Side-chain requirements of a nanobody against Helicobacter pylori phosphate acetyltransferase

A surface that mixes charged and apolar residues poses a double problem for a binder, which must cover the hydrocarbon while replacing the water it strips from polar groups. The site studied here, on phosphate acetyltransferase from Helicobacter pylori, was of this kind: a largely helical face with basic, acidic, aliphatic and aromatic side chains close together. All structures and binding outcomes described below were computational predictions, and none was measured.

The target sequence, possibly a single domain of the enzyme, was: MGLEKKAKKQIKKVVLPESEDERILKAAHRLNAMGAVGLILLGDKEAINSKNLNLNLENVEIIDPSTSHYREEFANSLYELRKSKGLSEQEAEQLVLDKTYFATMLVHSGYAHAMVSGVNHS

The starting nanobody (VHH) was: QVKLEESGGGLVQAGGSLRLSCAASGSINSGFAIGWFRQAPGKEREFVADIIWGYGLTYYADSVKGRFTIYRDNYKNTVYLQMNSLKPEDTAVYYCNAEDLALGLDYWGQGTQVTVSS

Structure prediction before any mutation:
Amino acid sequence: MGLEKKAKKQIKKVVLPESEDERILKAAHRLNAMGAVGLILLGDKEAINSKNLNLNLENVEIIDPSTSHYREEFANSLYELRKSKGLSEQEAEQLVLDKTYFATMLVHSGYAHAMVSGVNHS
Amino acid sequence: QVKLEESGGGLVQAGGSLRLSCAASGSINSGFAIGWFRQAPGKEREFVADIIWGYGLTYYADSVKGRFTIYRDNYKNTVYLQMNSLKPEDTAVYYCNAEDLALGLDYWGQGTQVTVSS
């Protein structure tokens, strides 16, 4: 009796919140071609496509924080995490519209494994 | 992975001012909150102030609002706490804290003593 003990390897998802940066889009293209990770880009799909970068992002999930069904859940989670320090519900609602904080909440909530951010912060 | 080094503590008379610094090294990103807690002997560590790194939004404990100002250096991973109108009840060890909001991890500095005499 031979049992294959290879567990199915769950593909890890990585969030790339800075979709306005052409370097991030080119990195997404390269990572998508490798097939080793699932990718989530945050931004407006039409704006990304309008950059005309000739990149294959077909299997890359694109989420716009402003219209996402996660928005209310993430605002509530962020509020609960930070309310003891004075974060208001209104501030949490504002923050989750920001791509970096939406990505942070995707990781916090377990919908993504990691994020790559901070390219433009020095 | 994240290391925090505080400085600027000391002895000051009531009504005086001090500025604390916290230099962060390691992987800091926009999903961090960096700031200060304090602990007086025999008391629980309490929140003082912090900055949500990406947006720069600041938050203060009620006991320090209007007297303390937290701000960051835009070119360094350094956070400052300007403490004005100091009172004897502000006497404590002040700890820098960096919170990774995505992973729910906290990093702590070694602390710096602030002593306010009457």
């Amino acid at each position: 009796m031979g049992l294959e003990k290879k567990a199915k390897k769950q593909i890890k998802k990585v969030v790339l919140p800075e979709s306005e940066d052409e370097r991030i889009l080119k990195a997404a293209h390269r990572l998508n071609a490798m097939g080793a990770v699932g990718l989530i880009l945050l931004g407006d799909k039409e704006a990304i496509n309008s950059k005309n970068l000739n990149l294959n992002l077909e299997n890359v999930e694109i989420i716009d924080p402003s219209t996402s069904h996660y928005r209310e859940e993430f605002a509530n989670s962020l509020y609960e995490l930070r309310k003891s320090k004075g974060l208001s519900e209104q501030e949490a609602e504002q923050l989750v519209l920001d791509k970096t904080y939406f990505a942070t909440m995707l990781v916090h909530s377990g919908y993504a494994h990691a994020m790559v951010s901070g390219v433009n912060h020095s | 992975q994240v290391k925090l080094e505080e400085s600027g503590g000391g002895l000051v008379q009531a009504g005086g001012s001090l500025r604390l610094s916290c230099a962060a090294s390691g992987s800091i990103n926009s999903g961090f909150a960096i700031g200060w807690f304090r602990q007086a002997p025999g008391k629980e560590r309490e929140f003082v102030a912090d900055i949500i790194w990406g947006y720069g939004l600041t938050y203060y404990a009620d006991s320090v609002k209007g007297r303390f100002t937290i701000y960051r250096d835009n070119y360094k991973n350094t956070v400052y706490l300007q403490m004005n109108s100091l009172k004897p009840e502000d006497t404590a060890v002040y700890y820098c804290n960096a919170e990774d909001l995505a992973l729910g991890l906290d990093y702590w500095g070694q602390g710096t003593q602030v002593t306010v005499s009457s």

Residues were numbered sequentially along each chain, without an antibody numbering scheme. In the starting model, binder Asp50 and Glu99 paired with target Arg82 and Lys85. CDR2 lay across the target's Leu95, Asp98 and Tyr101, while CDR3 reached its Thr104, Val107 and His108. Each mutant carried one mutation in the binder and was compared with the reference, the best design up to that point.

1. The predicted consequence of Gly54→Lys, in CDR2, was strengthened binding. Glycine had offered only a backbone hydrogen bond to target Tyr101. Lysine kept that bond, lay against the target's Asp98 and Tyr101, formed a salt bridge with Asp98 and hydrogen-bonded to Thr100, probably because its long, flexible chain could deliver a positive charge to this polar patch. Elsewhere, binder Phe32 settled against target Leu78, Arg82 and Tyr101, while binder Ser30 lost its contacts and binder Glu99 its bridge to target Lys85. This mutant became the reference.

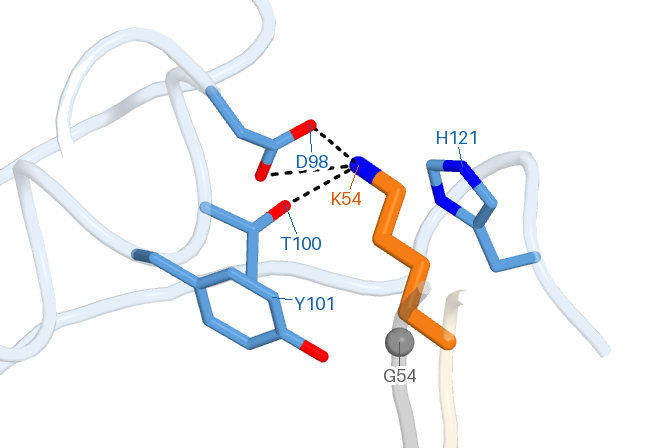
Gly54→Lys beside target Asp98, Thr100 and Tyr101, with the old side chain gray, the new one orange and target residues blue. Dashes in these pictures mark polar contacts in a single prediction; only those that persist from model to model count as bonds in the text.

2. The computed verdict on Asp50→Thr, in CDR2, was greatly reduced binding. Aspartate had formed salt bridges with target Arg82 and Lys85, which a neutral threonine could not do. The mutant could not be placed on the target with confidence, so its contacts were unknown, but the result suggested that this basic pair needed a countercharge here.

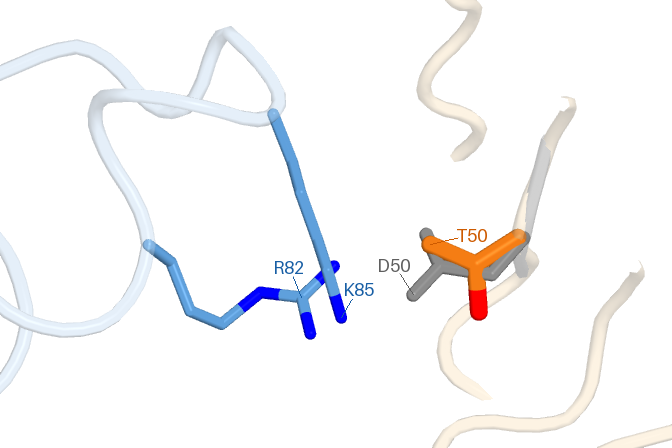
Asp50→Thr, with the mutant laid onto the reference pose near target Arg82 and Lys85.

3. On prediction, Leu101→Thr, in CDR3, made binding much weaker. Leucine had rested against target Thr104, with its backbone hydrogen-bonded to target His108. Threonine held no stable contact, and the nanobody adopted a different pose. The shorter, more polar side chain may have provided too little hydrophobic surface to anchor the loop.

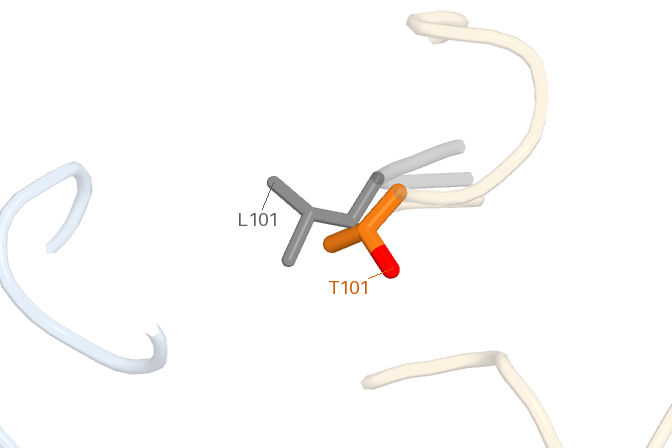
Leu101→Thr, with the reference binder laid onto the mutant's pose.

4. Modelling indicated that Lys54→Phe weakened the interface. Phenylalanine retained the backbone bond to target Tyr101 and touched target His121, but gave up the salt bridge to Asp98 and the hydrogen bond to Thr100. Binder Phe32 also lost its contacts, although binder Glu99 regained target Lys85. An aromatic ring was apparently a poor substitute for a charge beside an aspartate.

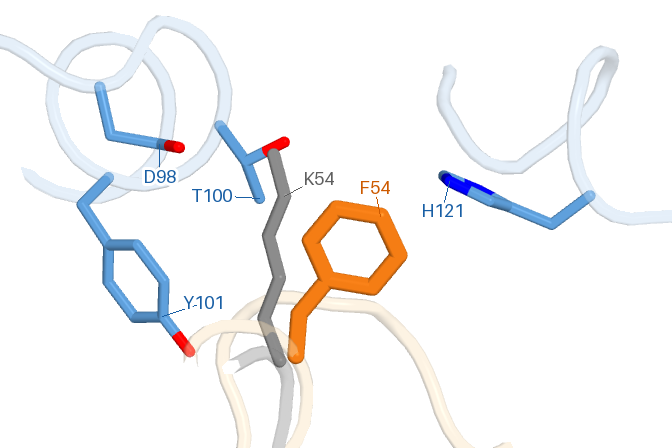
Lys54→Phe with target Asp98, Thr100, Tyr101 and His121.

5. Under Phe32→Leu, in CDR1, predicted binding was worse. The phenyl ring had spanned target Leu78, Arg82 and Tyr101, whereas leucine only grazed Tyr101. Binder Lys54 also lost its backbone bond to that tyrosine, and binder Leu101 left target Thr104. Hydrophobicity alone seemed insufficient without the reach and flat face of the ring.

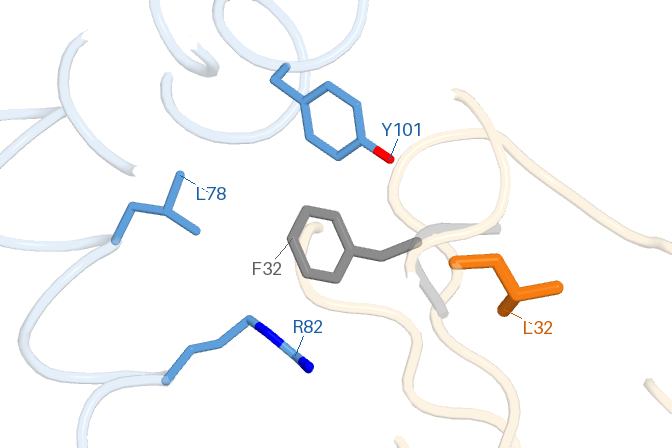
Phe32→Leu with target Leu78, Arg82 and Tyr101.

6. The modelled consequence of Ala33→Val, in CDR1, was severely weakened binding. Alanine had scarcely reached target Arg82, and valine made fuller contact with it. Neighboring binder Phe32, however, lost its hold on target Leu78, Arg82 and Tyr101. The added bulk probably crowded a space that suited only a small residue.

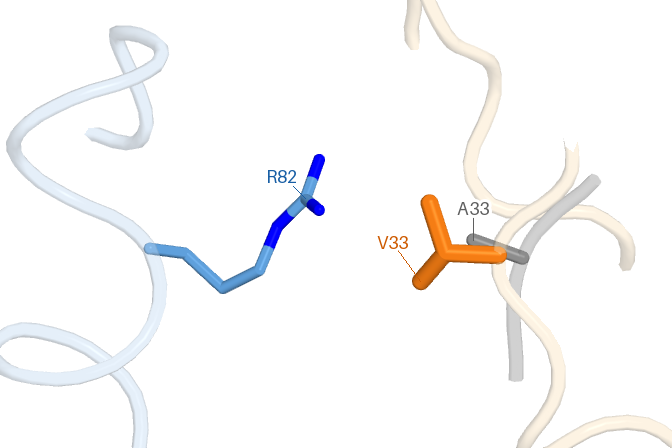
Ala33→Val beside target Arg82.

7. For Ile52→Tyr, in CDR2, the predicted verdict was sharply reduced binding. Isoleucine had touched only target Tyr101; tyrosine added contact with target Leu95 and Arg82, including a hydrogen bond to the arginine. CDR3 gained contacts too, but binder Phe32 lost its own. The large ring may have competed with Phe32 for the space around the target's Arg82 and Tyr101, so a richer set of local contacts did not yield a better design.

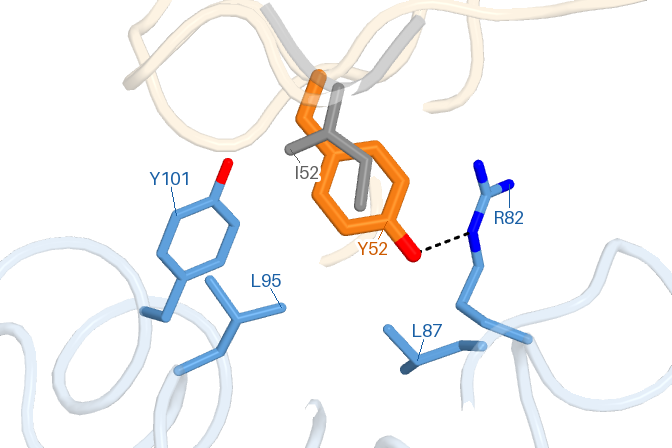
Ile52→Tyr with target Arg82, Leu87, Leu95 and Tyr101.

8. According to the prediction, Lys54→Ser made binding far weaker. Serine kept both the backbone bond and the contact with target Tyr101, but no longer engaged target Asp98 or Thr100, and binder Phe32 again disengaged. A short hydroxyl side chain presumably lacked the length and charge that had let lysine reach across this patch.

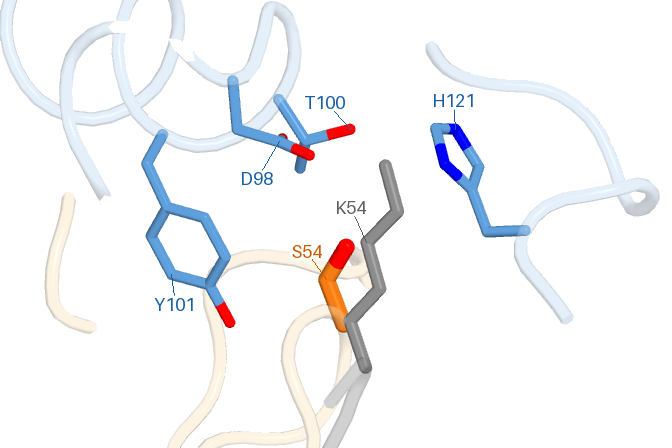
Lys54→Ser with target Asp98, Thr100 and Tyr101.

9. In the model, Tyr59→His, in CDR2, left the interface about as strong as before. Tyrosine had lain along target Lys85, Gly86, Leu87 and Glu91, hydrogen-bonding to the glutamate. Histidine preserved that bond and the contacts with Gly86 and Leu87, although binder Asp50 lost its bridge to target Lys85. A smaller polar ring appeared adequate but offered no advantage, and the reference kept tyrosine.

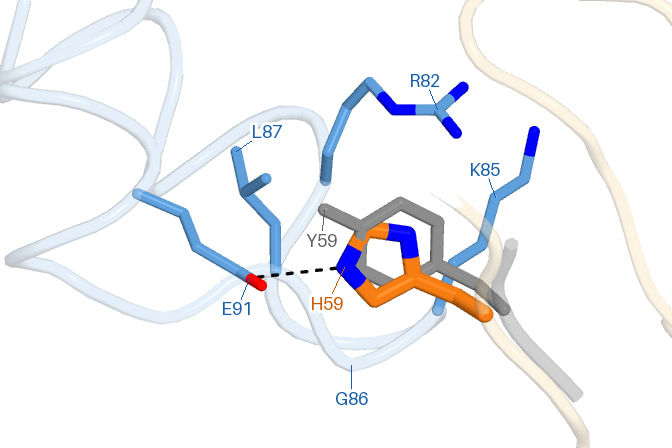
Tyr59→His with target Lys85, Gly86, Leu87 and Glu91.

10. With Ile52→Val, binding was predicted to be worse. Both residues touched target Tyr101, and the only other change was a new contact between binder Leu101 and target Leu81, so the contacts did not explain the decline. Taken with the tyrosine mutant, the result hinted at a narrow size preference, with valine slightly underfilling the space.

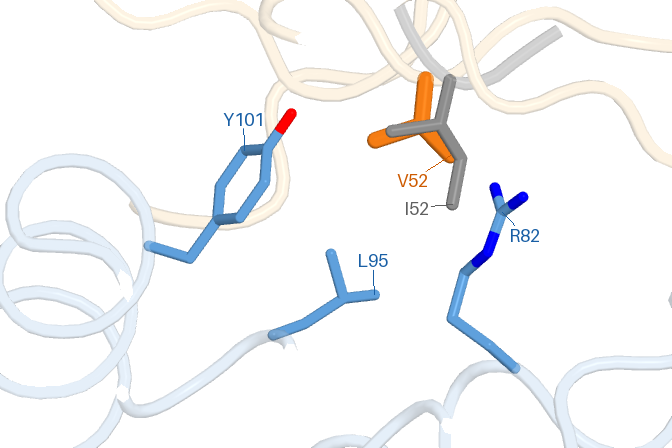
Ile52→Val with target Arg82, Leu95 and Tyr101.

11. The expected consequence of Lys54→Ile was greatly weakened binding. Isoleucine lay against target Thr100 and Tyr101 but lost the hydrogen bonds to both, along with the salt bridge to target Asp98. Binder Phe32 came away, and new binder contacts with target Arg82 and Lys85 did not compensate. Glycine, phenylalanine, serine and isoleucine had all fallen short of lysine, pointing to the charge pair as the likely advantage.

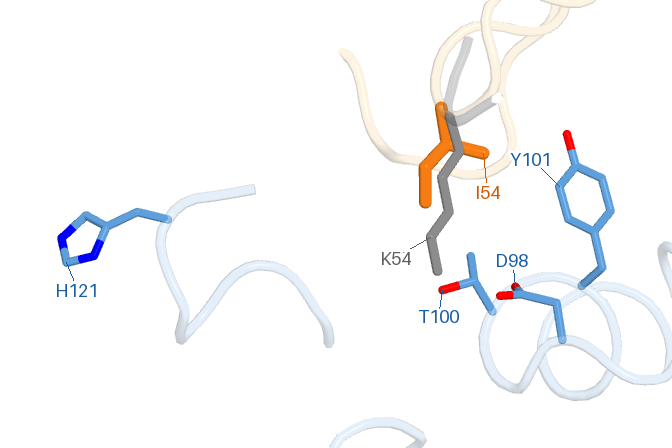
Lys54→Ile with target Asp98, Thr100 and Tyr101.

12. The modelled verdict on Ala33→Glu was much reduced binding. Where alanine had made only marginal contact, glutamate formed a salt bridge with target Arg82 and a hydrogen bond to target Tyr101. Yet binder Phe32 lost its contacts, as it had beside valine. Since an apolar and an acidic replacement fared alike, size was the likelier problem, and a complementary charge did not offset it.

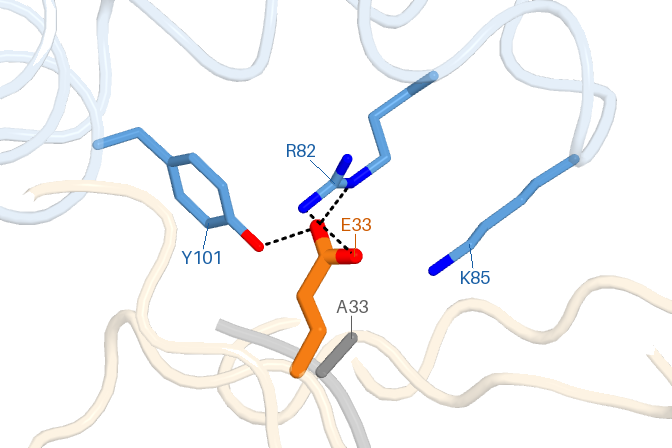
Ala33→Glu with target Arg82, Lys85 and Tyr101.

13. As predicted by the model, Phe32→Tyr made binding weaker. The phenylalanine's contacts with target Leu78, Arg82 and Tyr101 disappeared, and tyrosine found no persistent replacement. Binder Ser30 returned to the target's Thr100 and Tyr101, while binder Tyr59 lost its hydrogen bond to target Glu91. The added hydroxyl may have been too long or too polar for a site that leucine had failed to fill.

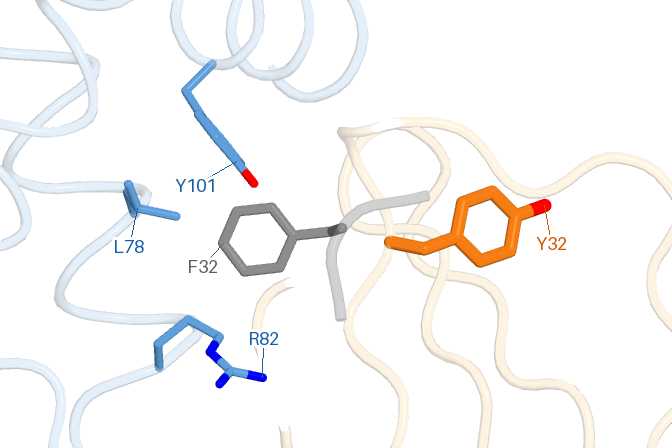
Phe32→Tyr with target Leu78, Arg82 and Tyr101.

14. The calculation suggested that Ala102→Pro, in CDR3, weakened the interface. Proline retained alanine's contacts with target Thr104 and Val107 and added a hydrogen bond between its backbone and that of target His108. The losses lay elsewhere, in the contacts of binder Phe32. Proline's rigidity might have shifted the seating of the nanobody, but the local contacts gave no clear reason.

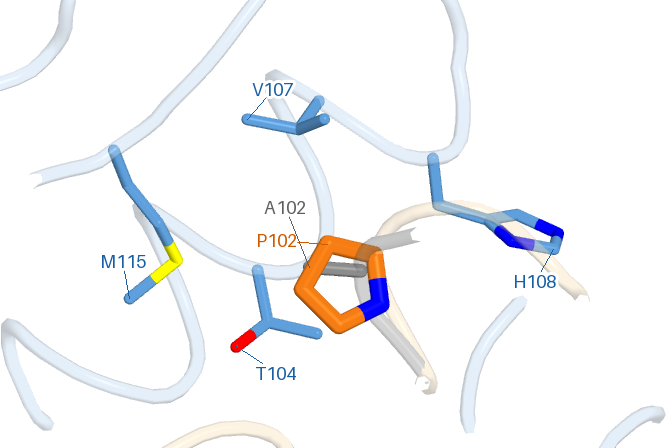
Ala102→Pro with target Thr104, Val107 and His108.

15. Under Tyr59→Phe, computed binding was worse. The ring still lay along target Lys85, Gly86 and Leu87, but without the hydroxyl it lost both its contact and its hydrogen bond with target Glu91. Binder Tyr55 also lost its hydrogen bond to target Asp98. Because histidine had kept the bond to Glu91 and been tolerated, a donor seemed to matter more here than ring size.

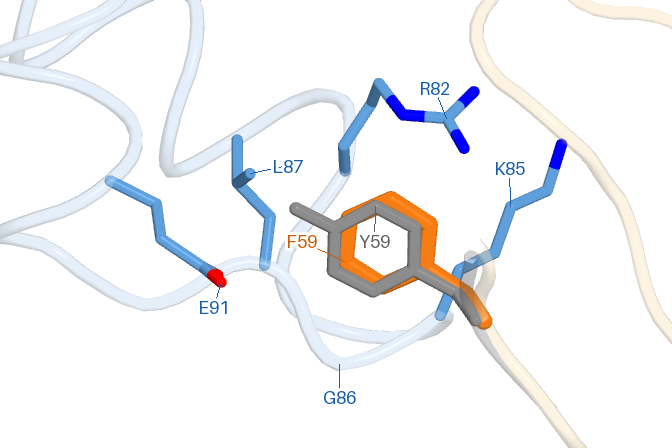
Tyr59→Phe with target Lys85, Gly86, Leu87 and Glu91.

16. The predicted consequence of Tyr55→Phe, in CDR2, was weakened binding. Phenylalanine covered target Leu95, Asp98 and Tyr101 as tyrosine had, but could not hydrogen-bond to Asp98. Binder Phe32 lost its contacts, despite small gains at binder Ser30, Ile52 and Lys54. The hydroxyl probably helped to satisfy the target carboxylate next to the ring.

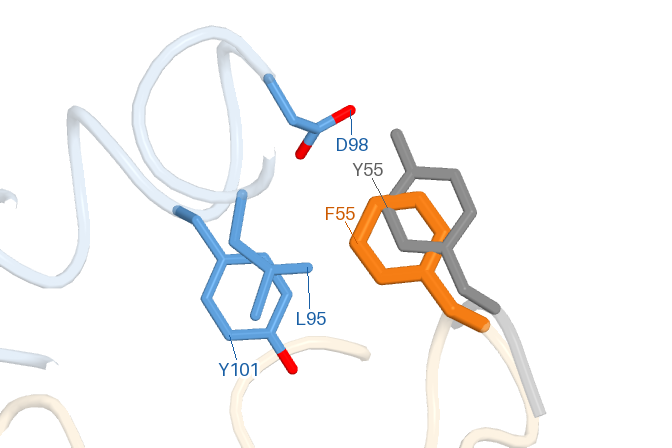
Tyr55→Phe with target Leu95, Asp98 and Tyr101.

17. The computed verdict on Leu103→Tyr, in CDR3, was improved binding. Leucine had only brushed target Val107. Tyrosine lay against target Val107 and Ala114 and hydrogen-bonded to the backbone of target Met115, while binder Ala102 gained a backbone bond with target His108. The longer side chain appeared to extend the interface onto a strand, covering small apolar residues while supplying a polar partner for the main chain. This mutant, carrying Lys54 and Tyr103, became the reference.

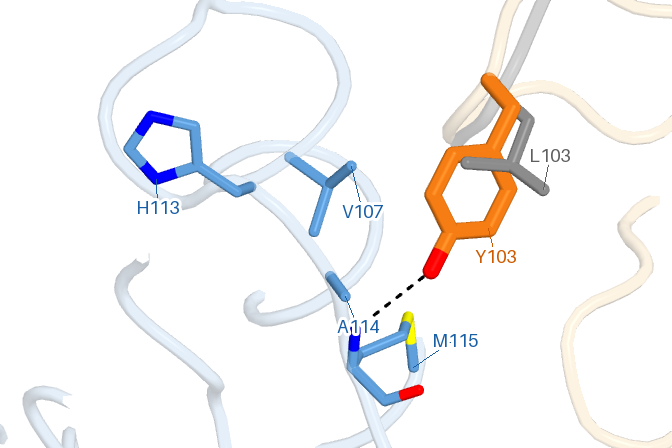
Leu103→Tyr with target Val107, His113, Ala114 and Met115.

18. On prediction, Tyr55→Asn made binding weaker. Asparagine only skimmed target Leu95, abandoning both the ring's contacts with target Asp98 and Tyr101 and the hydrogen bond to Asp98. Binder Phe32 disengaged as well. Phenylalanine had supplied a ring without a donor, and asparagine a donor without a ring; the position seemed to need both.

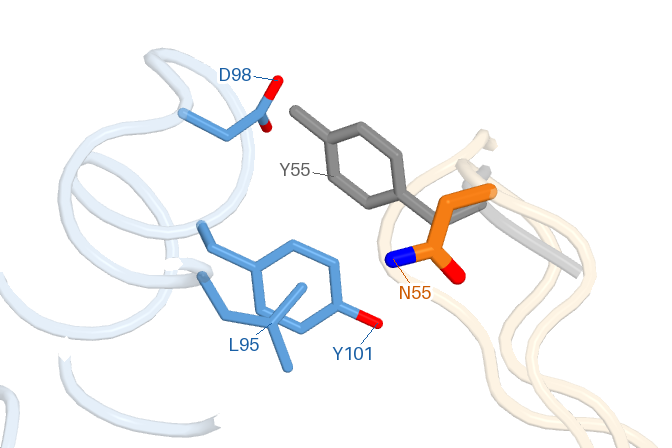
Tyr55→Asn with target Leu95, Asp98 and Tyr101.

19. Modelling indicated that Leu101→Ile left the strength of the interface essentially intact. Isoleucine kept the contact with target Thr104 and the backbone bond to His108, exchanging contact with target Leu81 for contact with Arg82 and His108. Binder Leu57 left target Leu95, and binder Glu99 regained target Lys85. As isoleucine shares threonine's branching, the earlier threonine result more plausibly reflected size and polarity. The reference kept leucine.

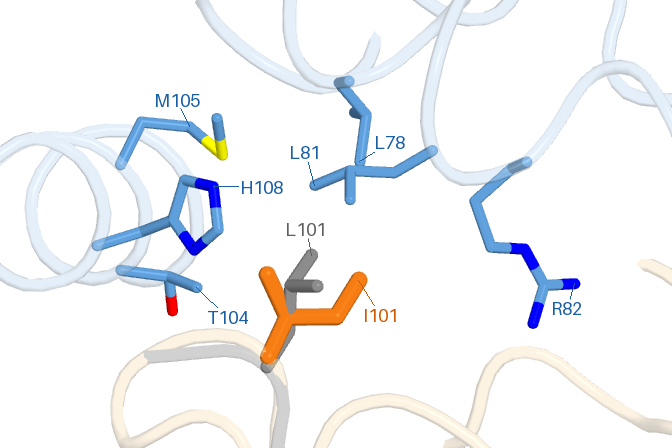
Leu101→Ile with target Leu81, Arg82, Thr104 and His108.

The best design overall combined Gly54→Lys and Leu103→Tyr. It was predicted to bind far better than the starting nanobody, and its interface was modelled with confidence.

Its sequence was: QVKLEESGGGLVQAGGSLRLSCAASGSINSGFAIGWFRQAPGKEREFVADIIWKYGLTYYADSVKGRFTIYRDNYKNTVYLQMNSLKPEDTAVYYCNAEDLAYGLDYWGQGTQVTVSS

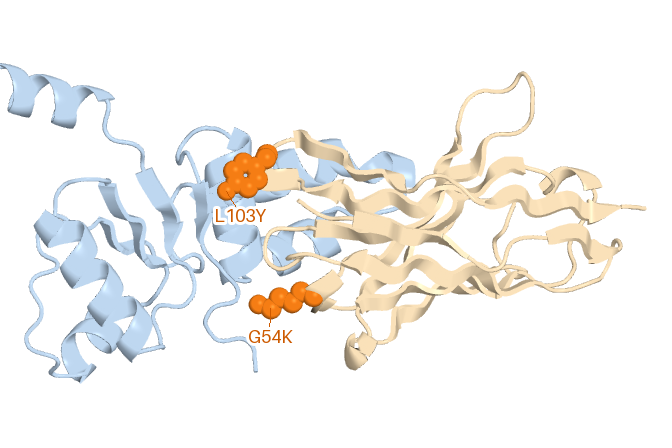
The final complex, with the target pale blue, the binder pale orange and the side chains that differ from the start as orange spheres.

Taken together, the predictions favored a binder that answered each polar patch with a matching partner. The target's Arg82 and Lys85 called for an acid at binder position 50. Target Asp98 was best served by a long cation at 54 and a tyrosine at 55, whose ring also covered target Leu95 and Tyr101. Target Glu91 favored a hydrogen-bonding ring, tyrosine or histidine, at 59. For the apolar surfaces, the preferred binder residues were phenylalanine at 32, against target Leu78, Arg82 and Tyr101; isoleucine at 52; and leucine or isoleucine at 101, beside target Thr104. Tyrosine at 103 carried the interface to target Ala114 and the Met115 backbone.

The predictions disfavored removing the charges at binder positions 50 and 54, stripping the hydroxyl from Tyr55 or Tyr59, enlarging Ala33, resizing Ile52, and placing a small polar residue at 101 or proline at 102. Many of the poorer mutants lost the contacts of binder Phe32, some while gaining a salt bridge or hydrogen bond of their own. The favored additions were those that engaged more of the target while leaving that ring seated.